# A nanobody against an EthD domain-containing protein

Target, an EthD domain-containing protein: MTKAMFTLYRRTDMSGDQFRDYWQNTHALIAVKMPGLKKYVQNHALATEEGEPPIAGIAEVYFDSVETMQDALSSPEGEAAIADLQNFTDAEKTTTVVVDEVEVV

Starting nanobody: QVQLVESGGGLVQAGGSLRLSCAASERIGRFMAFGWFRQAPGKEREFVAAISWIGGRTDYADSVKGRFTISRDNNKNTISLQMNSLKPEDTAVYYCAADLSTYELRDEEYYDHWGQGTQVTVSS

The predicted pose of the binder on its target:
Amino acid sequence: MTKAMFTLYRRTDMSGDQFRDYWQNTHALIAVKMPGLKKYVQNHALATEEGEPPIAGIAEVYFDSVETMQDALSSPEGEAAIADLQNFTDAEKTTTVVVDEVEVV
Amino acid sequence: QVQLVESGGGLVQAGGSLRLSCAASERIGRFMAFGWFRQAPGKEREFVAAISWIGGRTDYADSVKGRFTISRDNNKNTISLQMNSLKPEDTAVYYCAADLSTYELRDEEYYDHWGQGTQVTVSS
């Protein structure tokens, strides 16, 4: 399976709880509508005694192929999901990598 | 098969402006990063500017920062490079490139798709 990983940064005008709530309960409903999406995983960074971490989380989206992923991201649903990132993330800082997942254990 | 086609090159006097465009044969939303690179005669190709799809994150070579602006237009399906305050050392063939990753925006080795280039000549 083809996977894209998105490193997400919290908007400076949102609390960590507001970021996590929006991602789980609002953004997720938008993101799961992408055509051909096989799996959507949210990795929420844990807060520490030091406060909120610099990276707020990592999103993972799974597709059957690079072509299926490209089709999904260029669809109206994919464009809506990307556009929604500005509502809870510092989208300018977002980084993306496409990976081939190797499960070792 | 993805094709990228540059346009907007030409001859301009120093201090002038040009706007380059990069048209894609497929929707540009299929790619996560776009870059402009340039190659002067007898020199290696060098990074000029890049833009990521998500959030519009941009990066510029120090030599062009403040003078050049990269942008994308999903409605026109193009990536543009606005070049202001042009100097003779900006003379080069300019290439548009696209990739599925934003990991290394400056490194040409990470770009899988390239245009044929457009000539920019800046006269003194």
């Amino acid at each position: 399976m083809t996977k894209a990983m998105f490193t997400l940064y919290r908007r400076t005008d949102m609390s960590g709880d507001q970021f996590r709530d929006y991602w789980q309960n609002t953004h997720a409903l938008i993101a799961v509508k992408m055509p051909g999406l096989k799996k959507y995983v949210q990795n929420h960074a844990l807060a520490t005694e030091e406060g909120e971490p610099p990276i707020a989380g990592i999103a993972e989206v799974y597709f059957d192929s690079v072509e299926t992923m490209q089709d999904a991201l260029s669809s109206p649903e994919g464009e809506a999901a990307i556009a929604d990132l500005q509502n809870f993330t510092d989208a300018e800082k977002t980084t993306t990598v496409v990976v081939d997942e190797v499960e070792v254990v | 098969q993805v094709q990228l086609v540059e346009s907007g090159g030409g001859l301009v006097q120093a201090g002038g402006s040009l706007r380059l465009s990069c048209a894609a044969s497929e929707r540009i939303g299929r790619f996560m990063a776009f870059g402009w690179f340039r190659q002067a005669p007898g020199k290696e190709r060098e990074f000029v500017a890049a833009i990521s799809w998500i959030g519009g994150r941009t990066d510029y070579a120090d030599s062009v920062k403040g003078r050049f602006t990269i942008s994308r237009d999903n409605n026109k399906n193009t990536i543009s490079l606005q070049m202001n305050s042009l100097k003779p050392e900006d003379t080069a063939v300019y290439y548009c490139a696209a990739d599925l990753s934003t990991y290394e925006l400056r490194d040409e080795e990470y770009y899988d798709h390239w245009g044929q280039g457009t000539q920019v000549t800046v006269s003194s």

The site combines a helical surface, including target Gln70, Asp71, Ser74, Glu79 and Ile82, with strand residues Phe6 and Thr95 to Val98. The binder's CDR1 loop lies mainly against the helices, CDR2 reaches target Phe6 and Ile82, and CDR3 meets the backbone of target Thr96.

Numbering runs sequentially along each chain, without an antibody scheme, and every change is in the binder. All structures and effects on binding come from computer modelling, not measurement.

## CDR1, CDR3 and the target strand

What happens if we change glycine 29 to alanine and phenylalanine 31 to valine?

Result: The pair is predicted to be damaging, so the starting design remains the running best. Gly29 only grazes target Leu73 and Ser74, as Phe31 does target Gln70. The candidate cannot be placed reliably, and such faint contacts do not explain why.

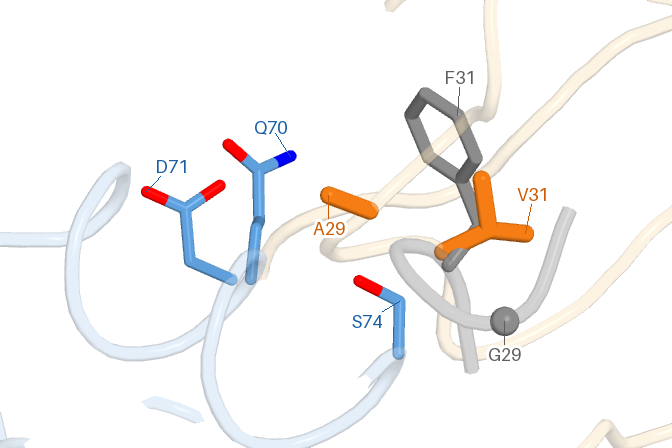
Glycine 29 to alanine and phenylalanine 31 to valine on the earlier pose, with old side chains gray, new ones orange, and target Gln70, Asp71 and Ser74 blue. These views use one predicted model apiece and draw its polar contacts as dashes; a bond that most other predictions lack is treated as absent in the text.

What about threonine 102 to serine, in CDR3?

Result: This change is predicted to be advantageous and enters the running best. Both residues hydrogen-bond to the backbone of target Thr96 through main chain and side chain. Serine lacks only a methyl group, and binder Met32 loses contact with target Leu73, so the contacts leave the gain unexplained.

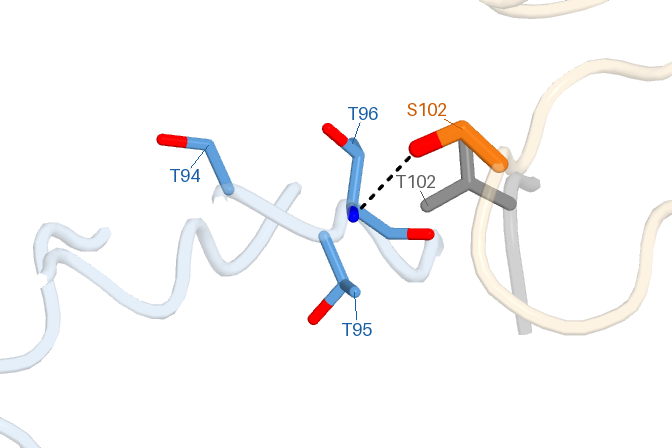
Threonine 102 to serine, beside target Thr94, Thr95 and Thr96.

How does a candidate fare with glycine 29 to serine and serine 101 to asparagine?

Result: Predicted to be highly advantageous, it becomes the running best. Both positions previously just brushed the target. Ser29 now rests against target Ser74 and Glu79, hydrogen-bonding to the latter, while the longer Asn101 meets target Val97 and bonds to the Val98 backbone. Either gain may outweigh binder Arg27's lost hydrogen bond to target Ser74.

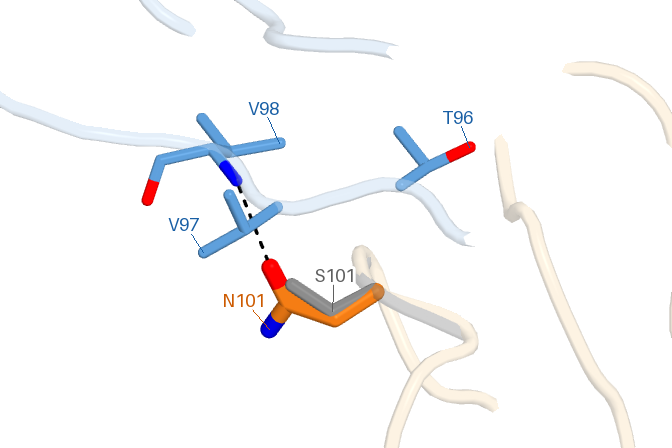
Serine 101 to asparagine, beside target Thr96, Val97 and Val98.

## Around target Glu79, Ile82 and Val66

Suppose we change serine 29 to aspartate, asparagine 101 to alanine, serine 102 to glutamate and tyrosine 103 to phenylalanine. What follows?

Result: The set is predicted to be severely damaging, and no dependable complex emerges. Aspartate would bring negative charge toward target Glu79, and alanine cannot keep the side-chain bond to target Val98. Glutamate replaces a hydroxyl bonded to target Thr96, whereas Tyr103 had little contact to lose. No single culprit is identifiable.

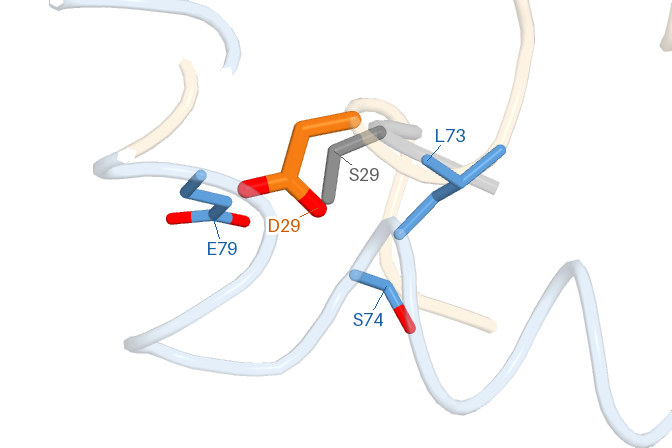
Serine 29 to aspartate, overlaid on the earlier pose near target Leu73, Ser74 and Glu79.

What comes of arginine 27 to lysine, serine 29 to alanine, phenylalanine 31 to tyrosine and isoleucine 54 to phenylalanine?

Result: Together they are predicted to be very damaging, leaving the binder's placement uncertain. Alanine removes the hydroxyl that bonds to target Glu79. Ile54 nestles among target Phe6, Ile82, Leu85, Ala91 and Thr94, where a ring might be too bulky, although any of the four changes could contribute.

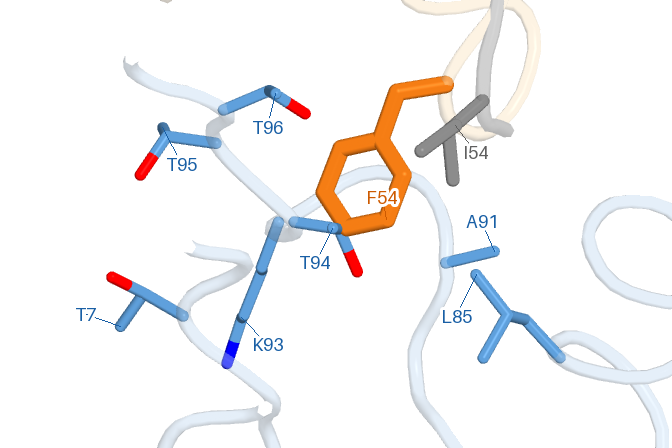
Isoleucine 54 to phenylalanine, overlaid on the earlier pose near target Leu85, Ala91 and Thr94.

And tryptophan 53 to tyrosine with glutamate 104 to aspartate?

Result: The combination is predicted to be advantageous, and both changes carry forward. The smaller ring keeps tryptophan's contact with target Ile82 but leaves target Glu79. Position 104 has no lasting contact either way, and binder Arg30 loses a hydrogen bond to target Gln70. None of this accounts for the improvement.

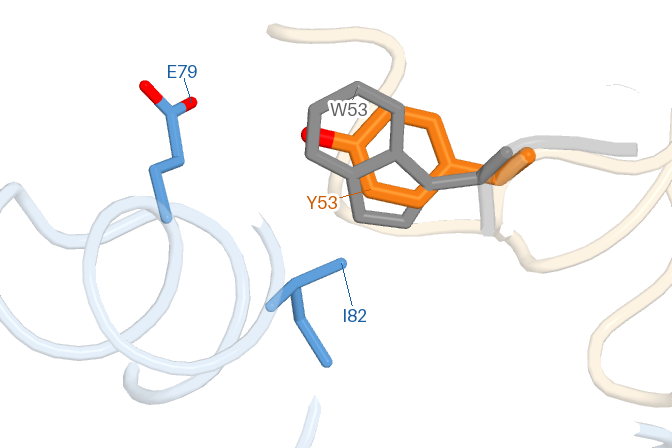
Tryptophan 53 to tyrosine, beside target Glu79 and Ile82.

What would you expect from arginine 27 to glycine and leucine 100 to tyrosine?

Result: This candidate is predicted to be strongly damaging. Glycine gives up Arg27's salt bridge to target Glu79, while Tyr100 keeps leucine's contact with target Val66 but trades target Gln70 for Val98. The missing charge pair is a plausible cause, as is the larger ring.

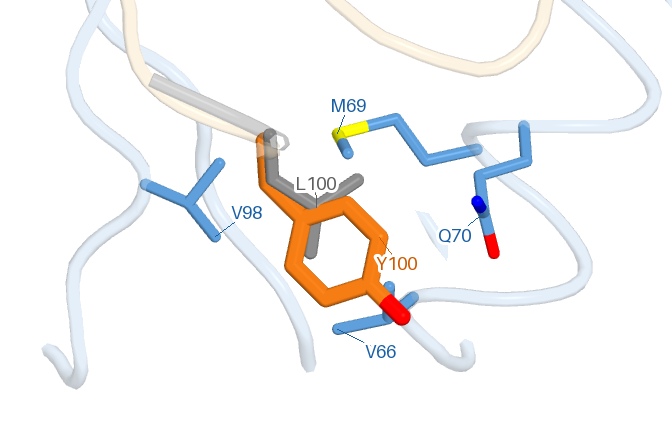
Leucine 100 to tyrosine, among target Val66, Met69, Gln70 and Val98.

What does serine 29 to histidine do alone?

Result: It is predicted to be severely damaging. Serine fits against target Ser74 and bonds to target Glu79, whereas histidine yields no convincing pose. Its ring can form hydrogen bonds too, so size or geometry is the likely difficulty.

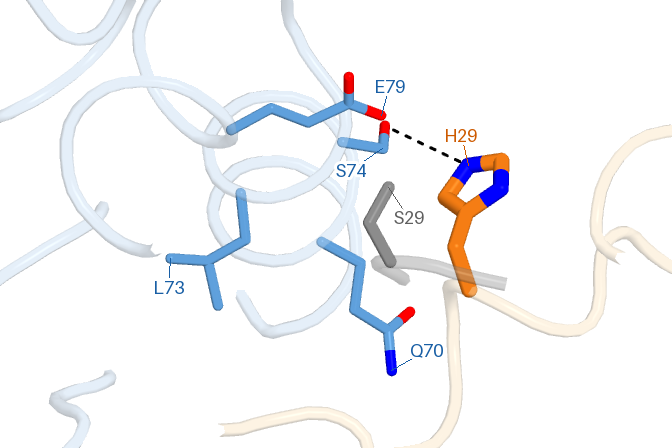
Serine 29 to histidine, near target Gln70, Leu73, Ser74 and Glu79.

## The CDR1 arginines and CDR3

How about arginine 27 to lysine with asparagine 101 to histidine?

Result: The pair is predicted to be tolerated, with no clear difference, and the running best stands. Lys27 exchanges the salt bridge to target Glu79 for packing and a hydrogen bond at target Ser74. His101 preserves asparagine's contact with target Val97 and its bond to the Val98 backbone, suggesting that it can do the same job.

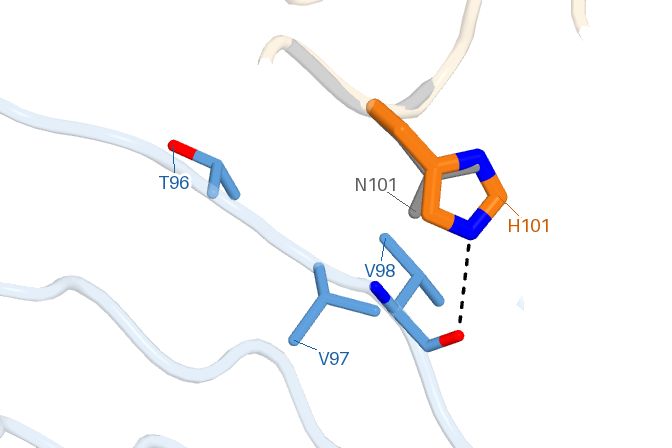
Asparagine 101 to histidine, beside target Thr96, Val97 and Val98.

What if we change arginine 27 to tyrosine and arginine 30 to glycine?

Result: The effect is predicted to be very damaging, with no trustworthy pose. The arginines form salt bridges to target Glu79 and Asp71 respectively, and Arg30 also lies against target Gln70 and Ser74. Two neutral replacements probably suit this acidic surface poorly.

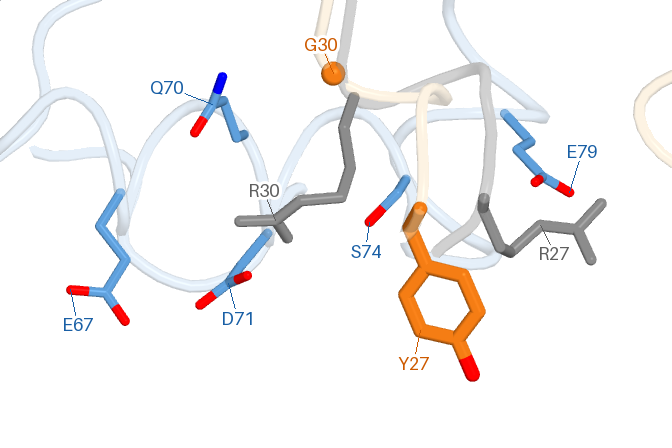
Arginine 27 to tyrosine and arginine 30 to glycine, near target Gln70, Asp71, Ser74 and Glu79.

Where do arginine 30 to tyrosine, arginine 57 to tyrosine, leucine 100 to isoleucine and serine 102 to tyrosine take us?

Result: They are predicted to be highly damaging, and the complex is left unresolved. Tyrosine cannot reproduce Arg30's salt bridge, and the other rings may disrupt Arg57's bonds to the backbone of target Glu92 and Thr94, or Ser102's to target Thr96. Isoleucine also alters the shape facing target Val66 and Gln70. These effects cannot be separated.

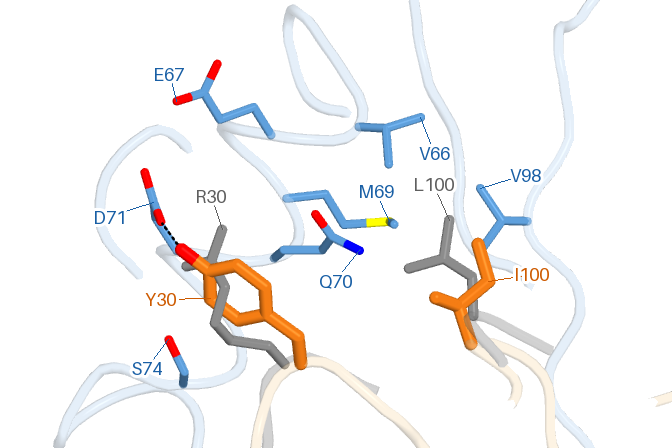
Arginine 30 to tyrosine and leucine 100 to isoleucine, near target Val66, Gln70, Asp71 and Val98.

Consider isoleucine 28 to leucine, aspartate 99 to glycine, serine 102 to threonine and glutamate 108 to arginine. Which way does this go?

Result: The set is predicted to be advantageous, and all four join the running best. Only position 102 steadily touches the target, and the restored threonine keeps both bonds to target Thr96. Binder Leu100 moves from target Val66 to Met69 and Val98, while binder Asn101 loses its bond to target Val98. CDR3 may be settling differently, but no one change can claim the gain.

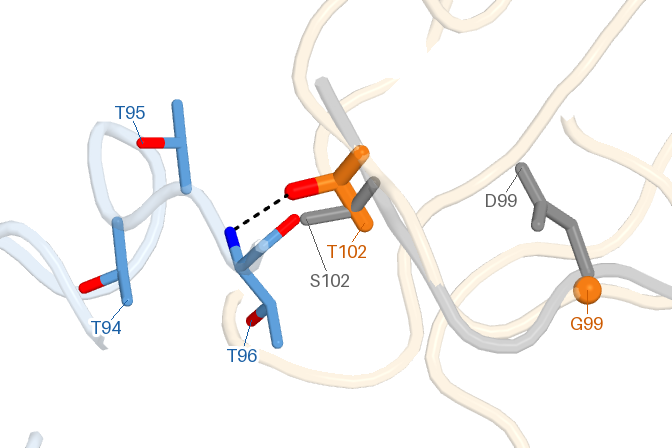
Serine 102 to threonine and aspartate 99 to glycine, with target Thr94, Thr95 and Thr96.

What follows from arginine 27 to isoleucine and serine 29 to aspartate?

Result: These changes are predicted to be strongly damaging. Both links to target Glu79 vanish and the binder shifts, leaving Asp29 backbone-bonded to target Glu67 but near its like charge. Binder Arg30 also loses its salt bridge to target Asp71. A more negative CDR1 appears mismatched to these helices.

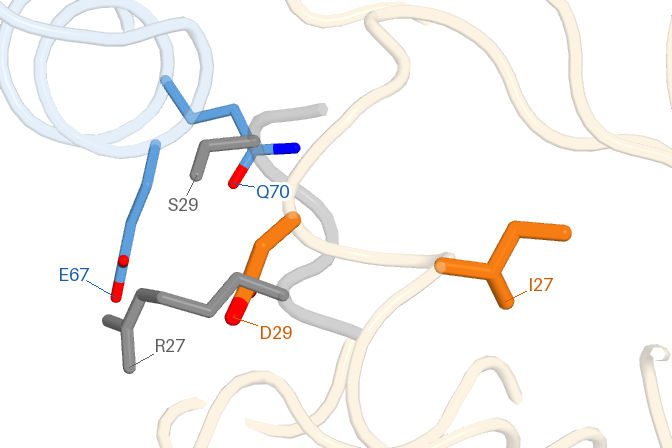
Serine 29 to aspartate and arginine 27 to isoleucine, with the old binder overlaid on the new pose near target Glu67 and Gln70.

## Binder Phe31 and CDR2

What happens with phenylalanine 31 to arginine?

Result: This single change is predicted to be severely damaging, and no reliable pose remains. Phe31 only skims target Gln70, too little to explain the loss. Its ring may instead support the shape of CDR1.

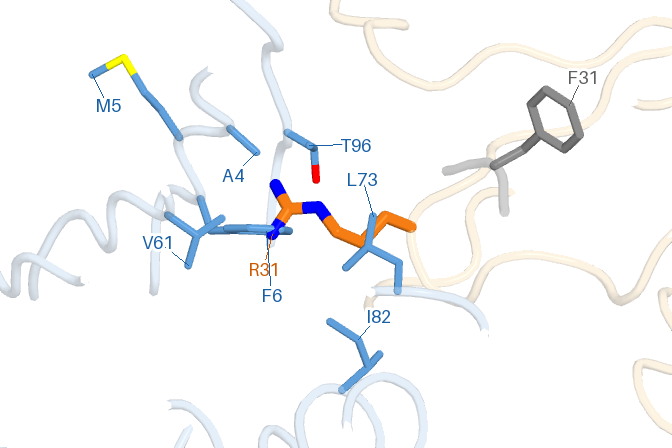
Phenylalanine 31 to arginine, overlaid on the earlier pose near target Phe6, Leu73, Ile82 and Thr96.

And glycine 56 to serine, in CDR2?

Result: Serine is predicted to be tolerated, essentially neutral, and is not kept. Gly56 hardly reaches target Glu92 and Ser56 makes no persistent contact, so little seems to be at stake.

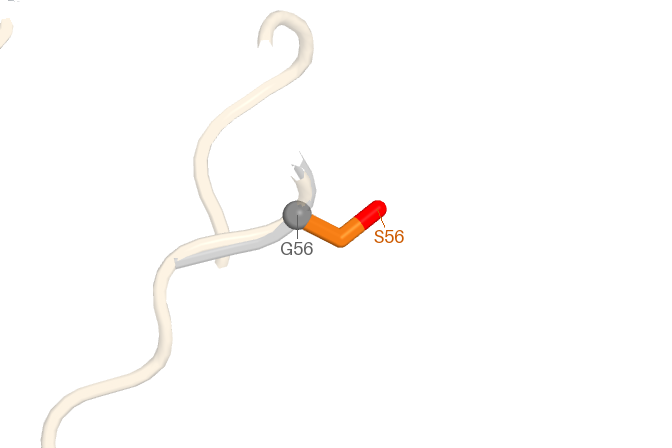
Glycine 56 to serine, with no target residue close enough to draw.

How do phenylalanine 31 to tyrosine and isoleucine 54 to threonine fare?

Result: The candidate is predicted to be damaging. Tyr31 grazes target Gln70 as before. Thr54 retains target Ile82 and Thr94 but loses Phe6 and Leu85, although binder Met32 picks up target Phe6. A smaller, polar residue probably covers this hydrophobic patch less well, though tyrosine may contribute.

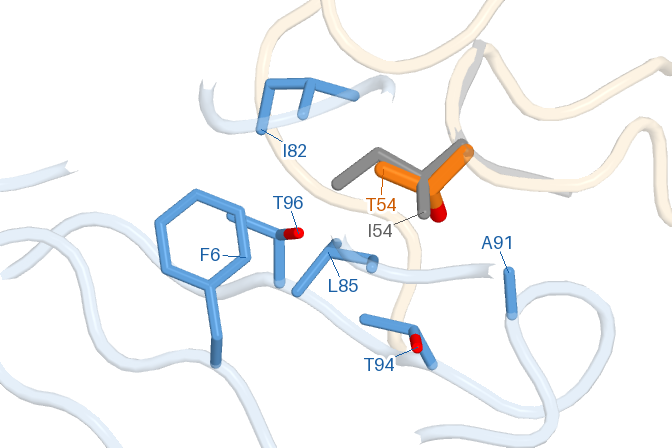
Isoleucine 54 to threonine, among target Phe6, Ile82, Leu85 and Thr94.

What of phenylalanine 31 to isoleucine with methionine 32 to threonine?

Result: Predicted to be very damaging, this candidate has no credible placement. Met32 normally rests on target Thr96, which a shorter side chain may not reach. Replacing Phe31, despite its slight contact, might also disturb the loop.

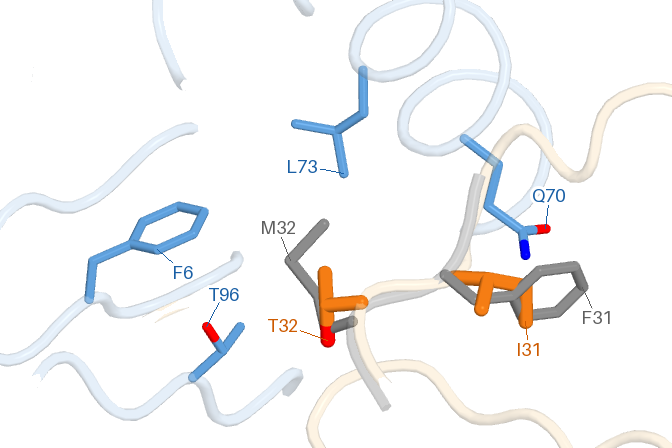
Phenylalanine 31 to isoleucine and methionine 32 to threonine, overlaid on the earlier pose near target Phe6, Gln70, Leu73 and Thr96.

## The whole interface

The overall best design: QVQLVESGGGLVQAGGSLRLSCAASERLSRFMAFGWFRQAPGKEREFVAAISYIGGRTDYADSVKGRFTISRDNNKNTISLQMNSLKPEDTAVYYCAAGLNTYDLRDREYYDHWGQGTQVTVSS

It differs from the start by Leu28, Ser29, Tyr53, Gly99, Asn101, Asp104 and Arg108. It is predicted to bind far better, with a confidently modelled interface.

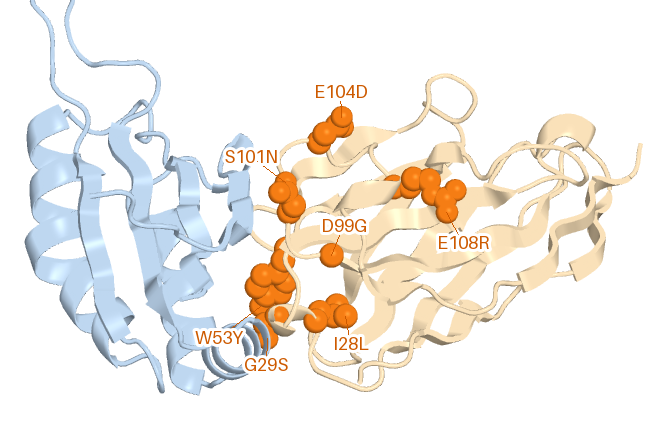
The final complex, with the target pale blue, the binder pale orange and side chains that differ from the start as orange spheres.

So what does this target want? Against its acidic helices, the predictions favor positive side chains at binder positions 27 and 30, with a small hydrogen-bond donor, serine, at 29. Around target Ile82 they favor an aliphatic Ile54 and an aromatic Tyr53, with binder Arg57 reaching the nearby target backbone. Along the strand they favor Leu100, asparagine or histidine at 101, and serine or threonine at 102 to bond with target Thr96.

Many of these preferences are inferred from grouped changes. With that caution, the predictions argue against acidic or bulky residues at binder position 29, stripping CDR1 of positive charge, placing a ring or polar group at 54, and replacing Phe31, however little it touches the target.